Biochemist: What surface does this antibody Fv cover on its target, the eukaryotic Ubiquitin-like protein 1?

Target: MLIKVKTLTGKEIELDIDPNDKVSRIKERVEEKEGIPPSQQRLIYAGKQMADDKNAESYHLEGGSVLHLVLALRGGSC

Starting design: VH: EVQLVQSGAEVKKPGSSVKVSCKASGGTISKYYISWVRQAPGQGLEWMGGIIAAVGWANYAQKFQGRVTITADESTSTAYMELSSLRSEDTAVYYCARSEYLGGPFEIWGQGTLVTVSS VL: NFMLTQPHSVSESPGKTVTISCTRSSGSIGDVYVYWYQQRPGSAPTTVIYRNNLRPSGVPDRFSGSIDSSSNSASLTISGLKTEDEADYYCQSSDGDDIIYVFGGGTKLTVL

Folding the sequences together gives this model.
């Protein structure tokens, strides 16, 4: 399915994802396009922060869904 | 230079609600994290929650979940904090503060708003 | 949730050095950043240390921060104490993934 990841600067990134893809995999695809490490990424959908270990399907993502990318600063976290 | 300007002091009765505003002057709030932090007289700082207006995402400290609502109006560059079911222990100075990043420091603080809940 | 524990008060003479501790109750303090704020009476807090040990522009180099993973604590150290350093000091950190912010209880610094 085709989804969009929208940055706070207004940039839109289009990704083709599988419903069984984990959120962590979506963040890896964002890194491939934008160079942003997954550890600095927070994905927000429908007003909720998406957890890395959940599947795209569990958040009810569909073709045309828009995810918001927010940058986070955590320190030396894994 | 951005400043956060808050609404004036309020006196409230127990059981009522208060809504405090926080306006960004000389800038925007849309892509920033705007937090609310309170301080009871003679006490420490307590984070209540925050919002990213451009995303429509808010999160809250568990202690305030269900009593606090944080909203924003991007067109006026103003964030709001509403606290319901007021009690005397809610008497405090309420600050808004801006962070550029989630998990980042509170870099810009409003002047504070005194809310007094008289029993 | 976790707590950050600070001493309620510390005091020291002008020209001396003071250290204010900040101990994290659960989770590793080394996994997240620690921030330090100074608050004078009647004023909003201001940042004096960010990202554990960095100083914002305008903060004197006599302010320093450190992390001690073995005690699961952070420290604010102020050397060459001046009477103007008399204030309340708060540490602040977050949880890992949920971005919940927690302040320490605060430390009143008296310079006598």
């Amino acid at each position: 399915m085709l989804i969009k990841v929208k940055t706070l600067t207004g940039k839109e990134i289009e990704l083709d994802i599988d419903p069984n893809d984990k959120v962590s995999r979506i963040k890896e695809r964002v890194e491939e396009k934008e160079g942003i490490p997954p550890s600095q990424q927070r994905l927000i959908y429908a007003g909720k922060q998406m957890a890395d270990d959940k599947n795209a399907e569990s958040y009810h993502l569909e073709g045309g869904s828009v995810l918001h990318l927010v940058l986070a600063l955590r320190g030396g976290s894994c | 230079e951005v400043q956060l300007v808050q609404s004036g002091a309020e006196v409230k009765k127990p059981g009522s609600s208060v809504k405090v505003s926080c306006k960004a002057s000389g800038g925007t709030i849309s892509k920033y994290y705007i937090s609310w932090v309170r301080q009871a007289p003679g006490q420490g700082l307590e984070w209540m929650g925050g919002i990213i207006a451009a995303v429509g995402w808010a999160n809250y400290a568990q202690k305030f979940q269900g009593r606090v609502t944080i909203t924003a109006d991007e067109s006026t560059s103003t964030a709001y904090m509403e606290l319901s079911s007021l009690r005397s222990e809610d008497t405090a100075v309420y600050y808004c503060a801006r962070s550029e990043y989630l998990g980042g420091p509170f870099e810009i603080w409003g002047q504070g708003t005194l809310v007094t809940v008289s029993s | 949730n976790f707590m950050l524990t600070q001493p309620h008060s510390v005091s020291e003479s002008p020209g001396k050095t003071v250290t204010i501790s900040c101990t994290r109750s659960s989770g590793s303090i080394g996994d997240v950043y620690v921030y330090w704020y100074q608050q004078r009476p009647g004023s909003a807090p201001t940042t004096v240390i960010y990202r554990n040990n960095l100083r914002p522009s305008g903060v004197p180099d006599r302010f320093s921060g450190s992390i001690d993973s073995s005690s699961n604590s952070a420290s604010l150290t102020i050397s060459g104490l001046k009477t103007e350093d008399e204030a309340d000091y708060y540490c602040q950190s977050s949880d890992g993934d949920d971005i919940i912010y927690v302040f320490g209880g605060g430390t009143k610094l008296t310079v006598l």

Structural biologist: It covers the hydrophobic patch around target Leu8, Ile44 and Val70, nearby Arg42, and the tail from Leu71 to Gly76. Binder residues are marked HC or LC, for heavy or light chain, and numbered sequentially along each. All structures and outcomes here are computed, and none has been checked by experiment.

Biochemist: What does the first trial, HC Val55Trp/LC Val32Tyr, do?

Structural biologist: It ranks lower, so the start remains the working design. HC Val55 in CDR-H2 rests against target Ile44 and His68, while LC Val32 in CDR-L1 grazes the tail. The variant cannot be placed reliably; either larger ring might crowd the site.

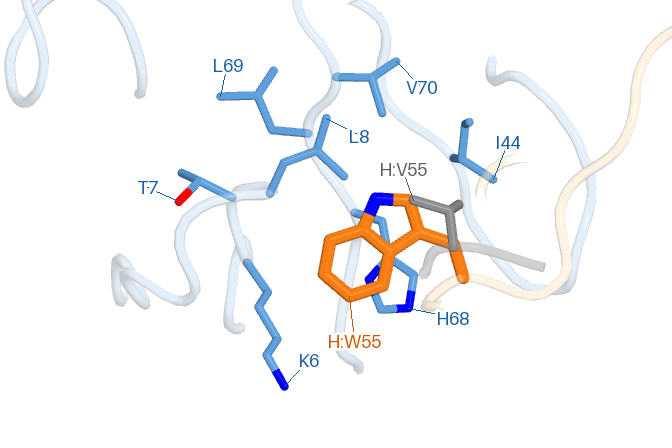
HC Val55Trp, with the old side chain gray, the new one orange, and target residues including Ile44, His68 and Val70 blue. Here and below, any dashes link polar atoms that lie close in one sampled model; a bond that most other predictions lack is treated as absent in the text.

Biochemist: And LC Val32Glu alone?

Structural biologist: The modelled interface improves, and this becomes the working design. Where valine only brushes target Arg74 and Gly75, glutamate lies against Arg74 and forms a salt bridge, which probably explains the gain. HC Trp57 also trades target Gly47 for Gln49.

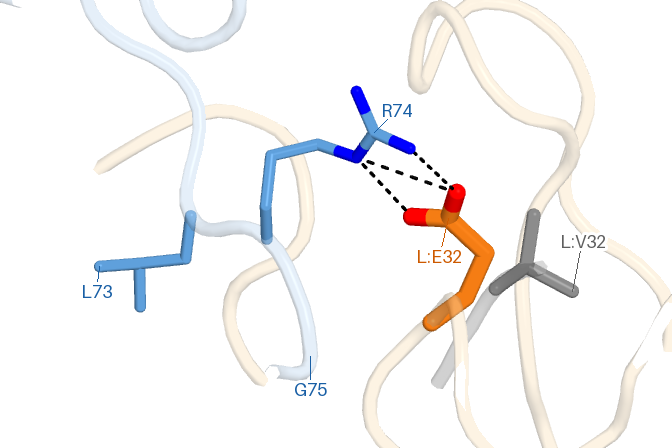
LC Val32Glu beside target Leu73, Arg74 and Gly75.

Biochemist: How does HC Trp57Asn, in CDR-H2, fare?

Structural biologist: It ranks lower. Tryptophan spreads over target Ile44, Lys48 and Gln49, whereas the asparagine variant has no dependable binding geometry. A small polar amide presumably cannot replace that broad ring.

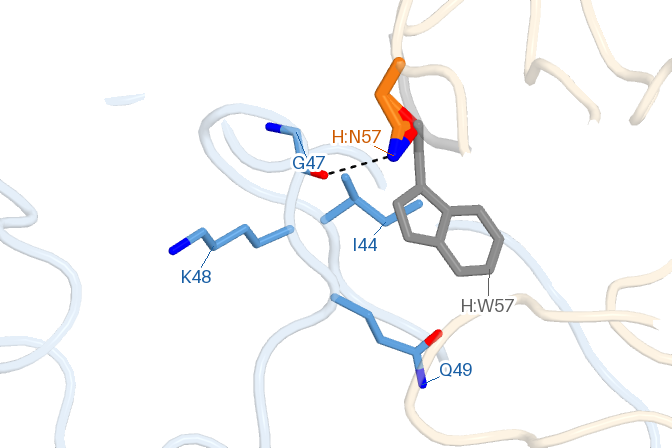
HC Trp57Asn with target Ile44, Lys48 and Gln49.

Biochemist: What about LC Glu32Lys/LC Asp97Ser?

Structural biologist: The modelled interface deteriorates sharply. LC Glu32 pairs with target Arg74, and LC Asp97 in CDR-L3 skims target Arg42 and Gln49. The new contacts are uncertain, but removing two acids and adding a base near arginines plausibly turns attraction into repulsion.

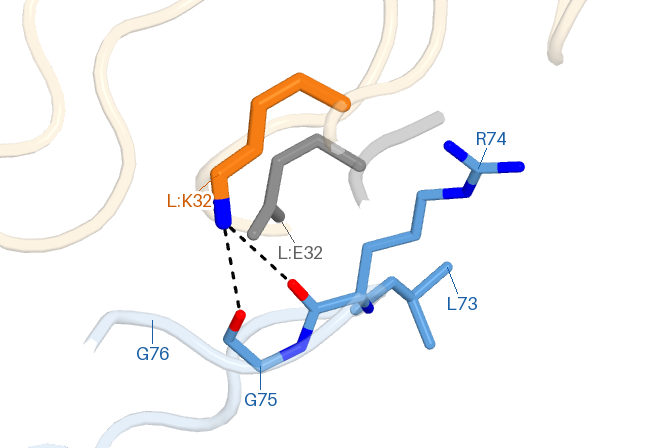
LC Glu32Lys near target Leu73 through Gly76.

Biochemist: And HC Lys31Leu, in CDR-H1?

Structural biologist: That change ranks lower. Lysine lies against target Leu8, and although leucine seems a natural partner there, no trustworthy arrangement emerges. Hydrophobicity alone is apparently insufficient.

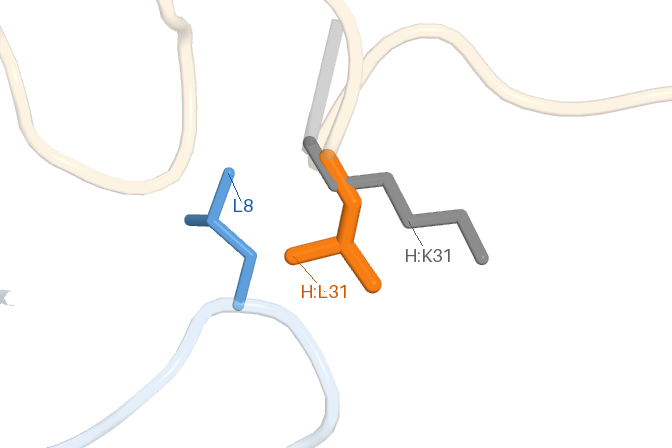
HC Lys31Leu beside target Leu8.

Biochemist: What happens with LC Glu32Asp?

Structural biologist: The ranking hardly moves, so glutamate stays. The shorter aspartate loses the packing against target Arg74 but keeps the salt bridge, while HC Leu102 gains contact with target Arg42. Charge seems to matter more than length.

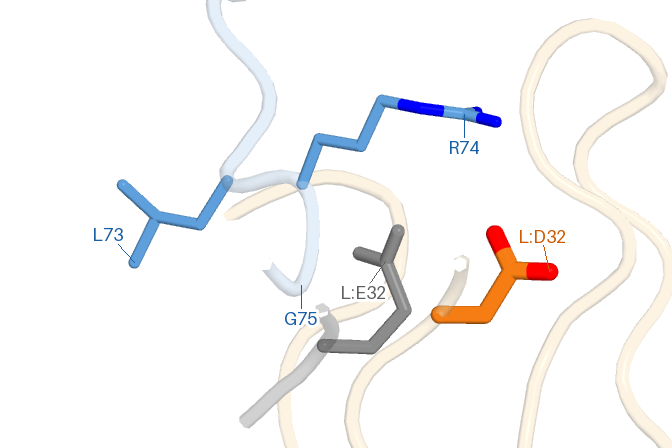
LC Glu32Asp with target Leu73, Arg74 and Gly75.

Biochemist: And LC Gly96Arg, in CDR-L3?

Structural biologist: The modelled interface deteriorates. The backbone hydrogen bond to target Arg42 survives, but the new arginine presses against target Arg74, which loses its packing with LC Glu32. Repulsion between the positive charges is the likely cost.

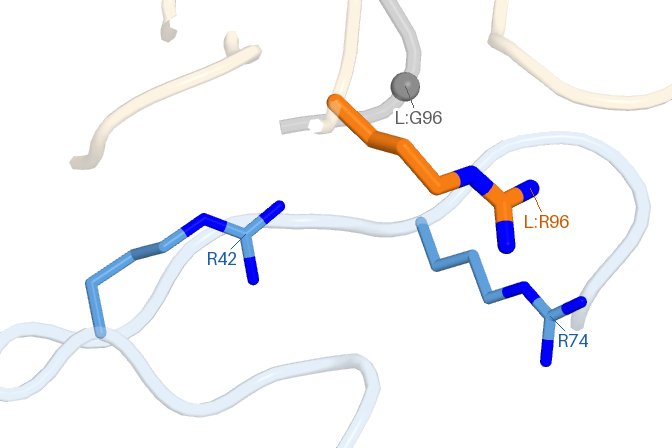
LC Gly96Arg near target Arg42 and Arg74.

Biochemist: How does HC Lys31Met/LC Tyr33His compare?

Structural biologist: It ranks far lower. HC Lys31 meets target Leu8, and LC Tyr33 in CDR-L1 lines target Leu73, Arg74 and Gly75. The variant's placement is unresolved. Histidine may support the tail less well, but this trial cannot divide the blame.

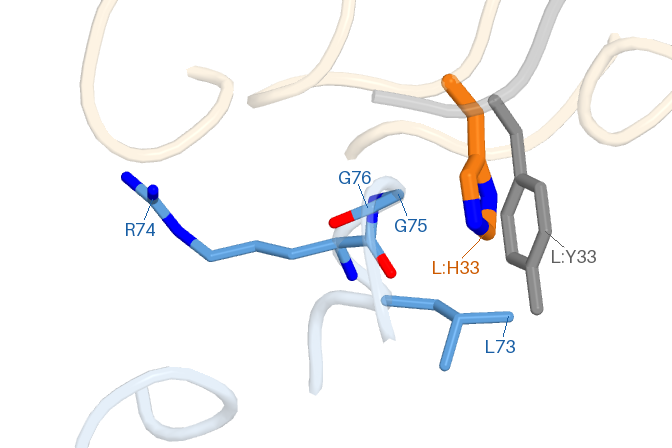
LC Tyr33His alongside target Leu73 through Gly76.

Biochemist: What does LC Arg51Met do in CDR-L2?

Structural biologist: It ranks about level, and arginine stays. Arginine only just reaches target Leu73, and methionine makes no lasting contact, so this position seems to contribute little. HC Trp57 also slips off target Gln49 without evident cost.

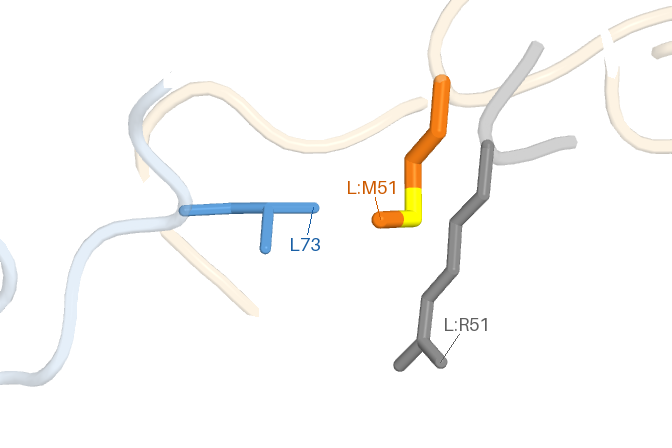
LC Arg51Met near target Leu73.

Biochemist: And LC Asp31Asn, in CDR-L1?

Structural biologist: The modelled interface is essentially unchanged, as is the working design. Both residues form a backbone-to-backbone hydrogen bond with target Gly75, which should not need a charged side chain.

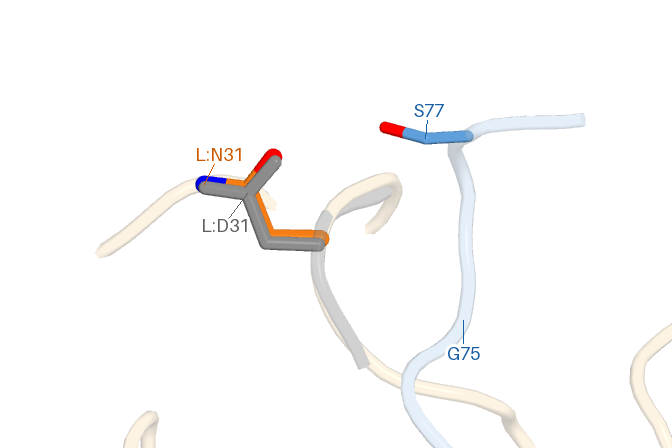
LC Asp31Asn with target Gly75 and Ser77.

Biochemist: What about its neighbour, LC Gly30Gln?

Structural biologist: It ranks much the same and is not kept. Glycine brushes target Gly75 and Gly76; glutamine adds a touch on target Ser77, probably too faint to matter.

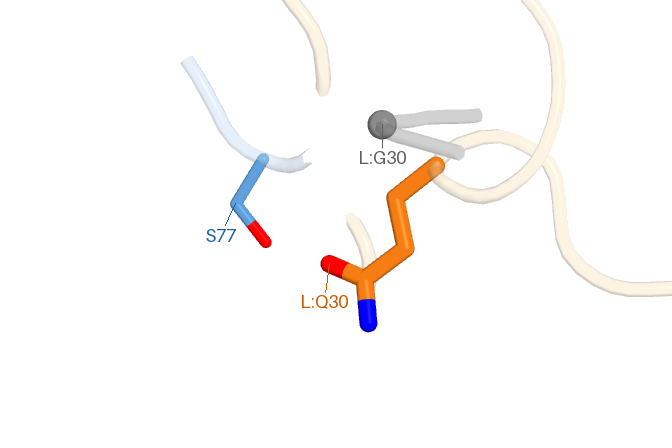
LC Gly30Gln near target Ser77.

Biochemist: How does HC Lys31Tyr fare?

Structural biologist: It ranks lower. Both side chains sit against target Leu8, so the contacts do not explain it. Since leucine also loses here, lysine's charge or flexible reach may be what counts.

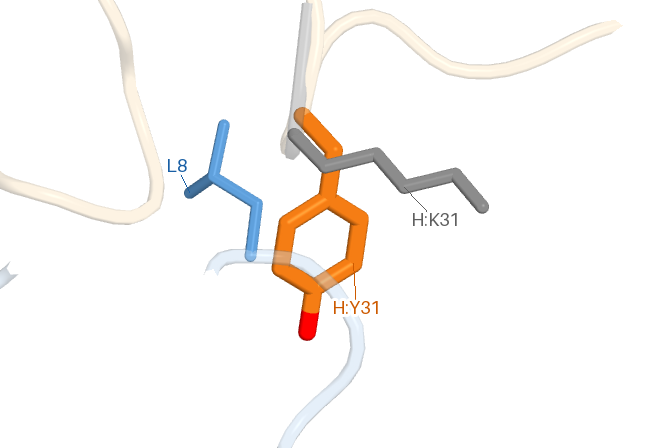
HC Lys31Tyr beside target Leu8.

Biochemist: And HC Tyr101Thr, in CDR-H3?

Structural biologist: This ranks higher and joins the working design. Threonine keeps tyrosine's contact with target Leu73, although packing is lost between HC Trp57 and target Gln49, and between LC Glu32 and target Arg74. The contacts offer no clear reason; a compact residue may simply fit better beside the tail.

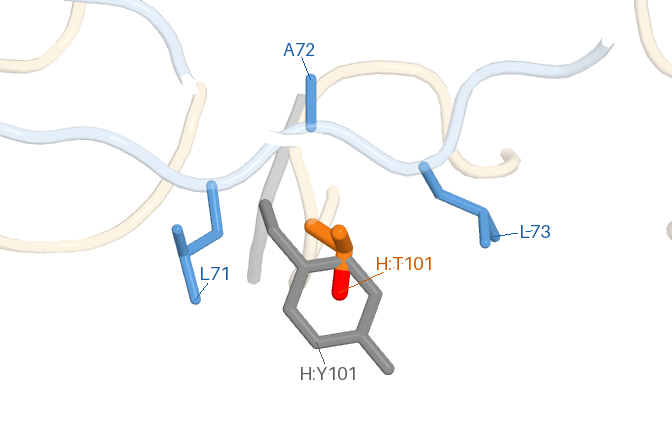
HC Tyr101Thr with target Leu71, Ala72 and Leu73.

Biochemist: What comes of HC Thr101Tyr/LC Asp95Gly?

Structural biologist: The modelled interface deteriorates. Tyrosine still meets target Leu73, and LC position 95 in CDR-L3 has no stable target contact either way. LC Ile99 gains packing with target Arg42, while HC Leu102 loses target Val70. Restoring tyrosine could by itself explain the drop.

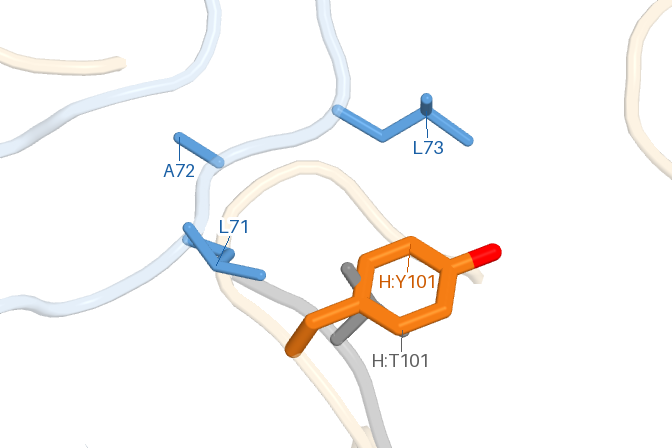
HC Thr101Tyr beside target Leu71, Ala72 and Leu73.

Biochemist: And HC Glu100Leu/HC Thr101Tyr?

Structural biologist: That pair ranks lower too. Neither residue at HC position 100 engages the target consistently, and HC position 101 keeps target Leu73. With tyrosine back again, leucine's own effect is unclear.

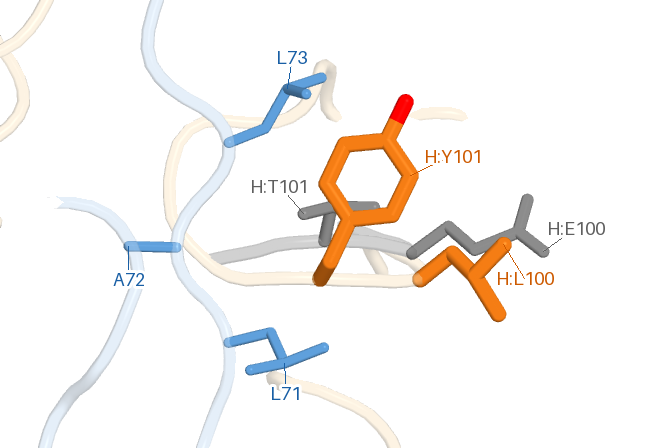
HC Glu100Leu/HC Thr101Tyr near target Leu71, Ala72 and Leu73.

Biochemist: What about HC Ile52Val/HC Thr101Arg?

Structural biologist: It ranks lower. In CDR-H2, valine keeps isoleucine's contact with target Val70 and adds Leu8. Arginine still meets target Leu73, and HC Leu102 gains a backbone hydrogen bond with target Leu71. These gains leave the loss unexplained, though arginine, like tyrosine, may be too bulky here.

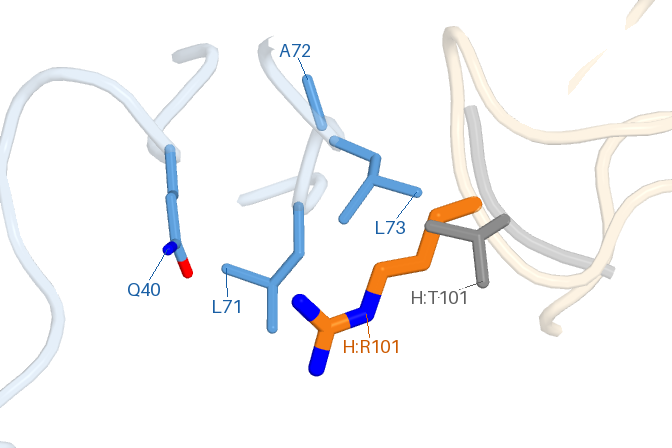
HC Thr101Arg with target Gln40 and Leu71 through Leu73.

Biochemist: How does LC Asp31Thr/LC Ile99Asp compare?

Structural biologist: The modelled interface improves greatly, and both changes are kept. LC position 31 grazes target Gly75 and Gly76 before and after. In CDR-L3, isoleucine only skims target Arg42, Gln49 and Ala72, whereas aspartate settles against Arg42 in a salt bridge. That bridge is the likeliest cause, though neither change is tested alone. Elsewhere, HC Ile52 gains target Leu8, HC Trp57 regains target Gln49 and LC Glu32 again lies against target Arg74, while LC Asp97 loses a backbone hydrogen bond to target Gln49.

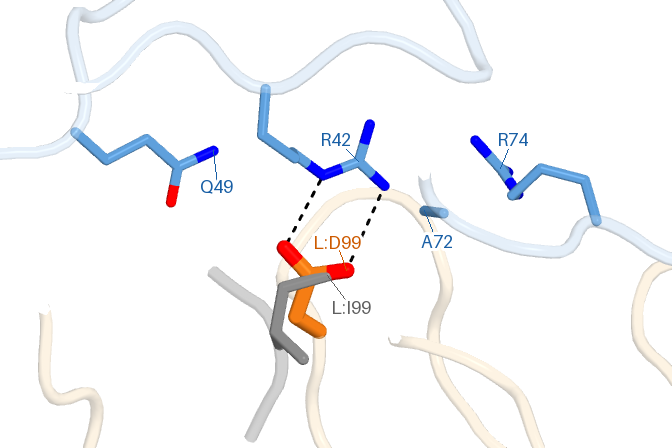
LC Ile99Asp among target Arg42, Gln49, Ala72 and Arg74.

Biochemist: Which design is best overall?

Structural biologist: The one carrying HC Tyr101Thr/LC Asp31Thr/LC Val32Glu/LC Ile99Asp. It ranks far higher than the start, and its interface is predicted with confidence.

Final design: VH: EVQLVQSGAEVKKPGSSVKVSCKASGGTISKYYISWVRQAPGQGLEWMGGIIAAVGWANYAQKFQGRVTITADESTSTAYMELSSLRSEDTAVYYCARSETLGGPFEIWGQGTLVTVSS VL: NFMLTQPHSVSESPGKTVTISCTRSSGSIGTEYVYWYQQRPGSAPTTVIYRNNLRPSGVPDRFSGSIDSSSNSASLTISGLKTEDEADYYCQSSDGDDDIYVFGGGTKLTVL

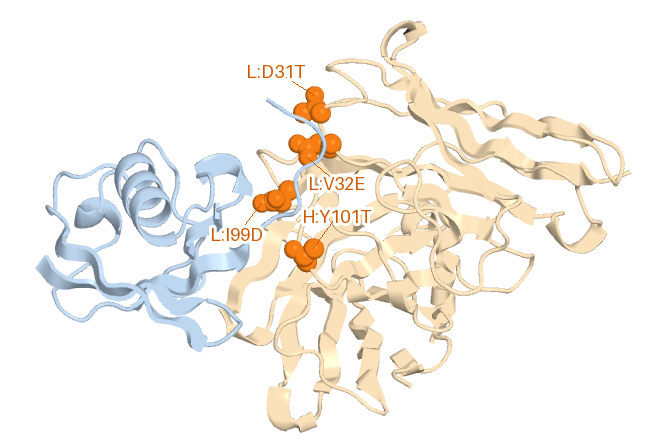
The whole final complex, with the target pale blue, the binder pale orange, and side chains that differ from the start as orange spheres.

Biochemist: So what does this target want from a binder?

Structural biologist: The predictions favor acids facing its arginines: glutamate or aspartate at LC position 32, along with LC Asp97, for target Arg74, and LC Asp99 for target Arg42. They also favor nonpolar cover for target Leu8, Ile44 and Val70, supplied by HC Ile52, HC Val55 and the broad ring of HC Trp57.

HC Leu102 and LC Tyr33 hold the tail, beside a compact HC Thr101. In the final model that threonine hydrogen-bonds to the backbone of target Leu71, and HC Lys31 to that of target Leu8, which may explain why both are preferred. LC positions 30, 31 and 51 appear more tolerant.

The predictions argue against positive charge near target Arg74, bulky residues at HC position 101, hydrophobic replacements for HC Lys31, and a small polar residue in place of HC Trp57.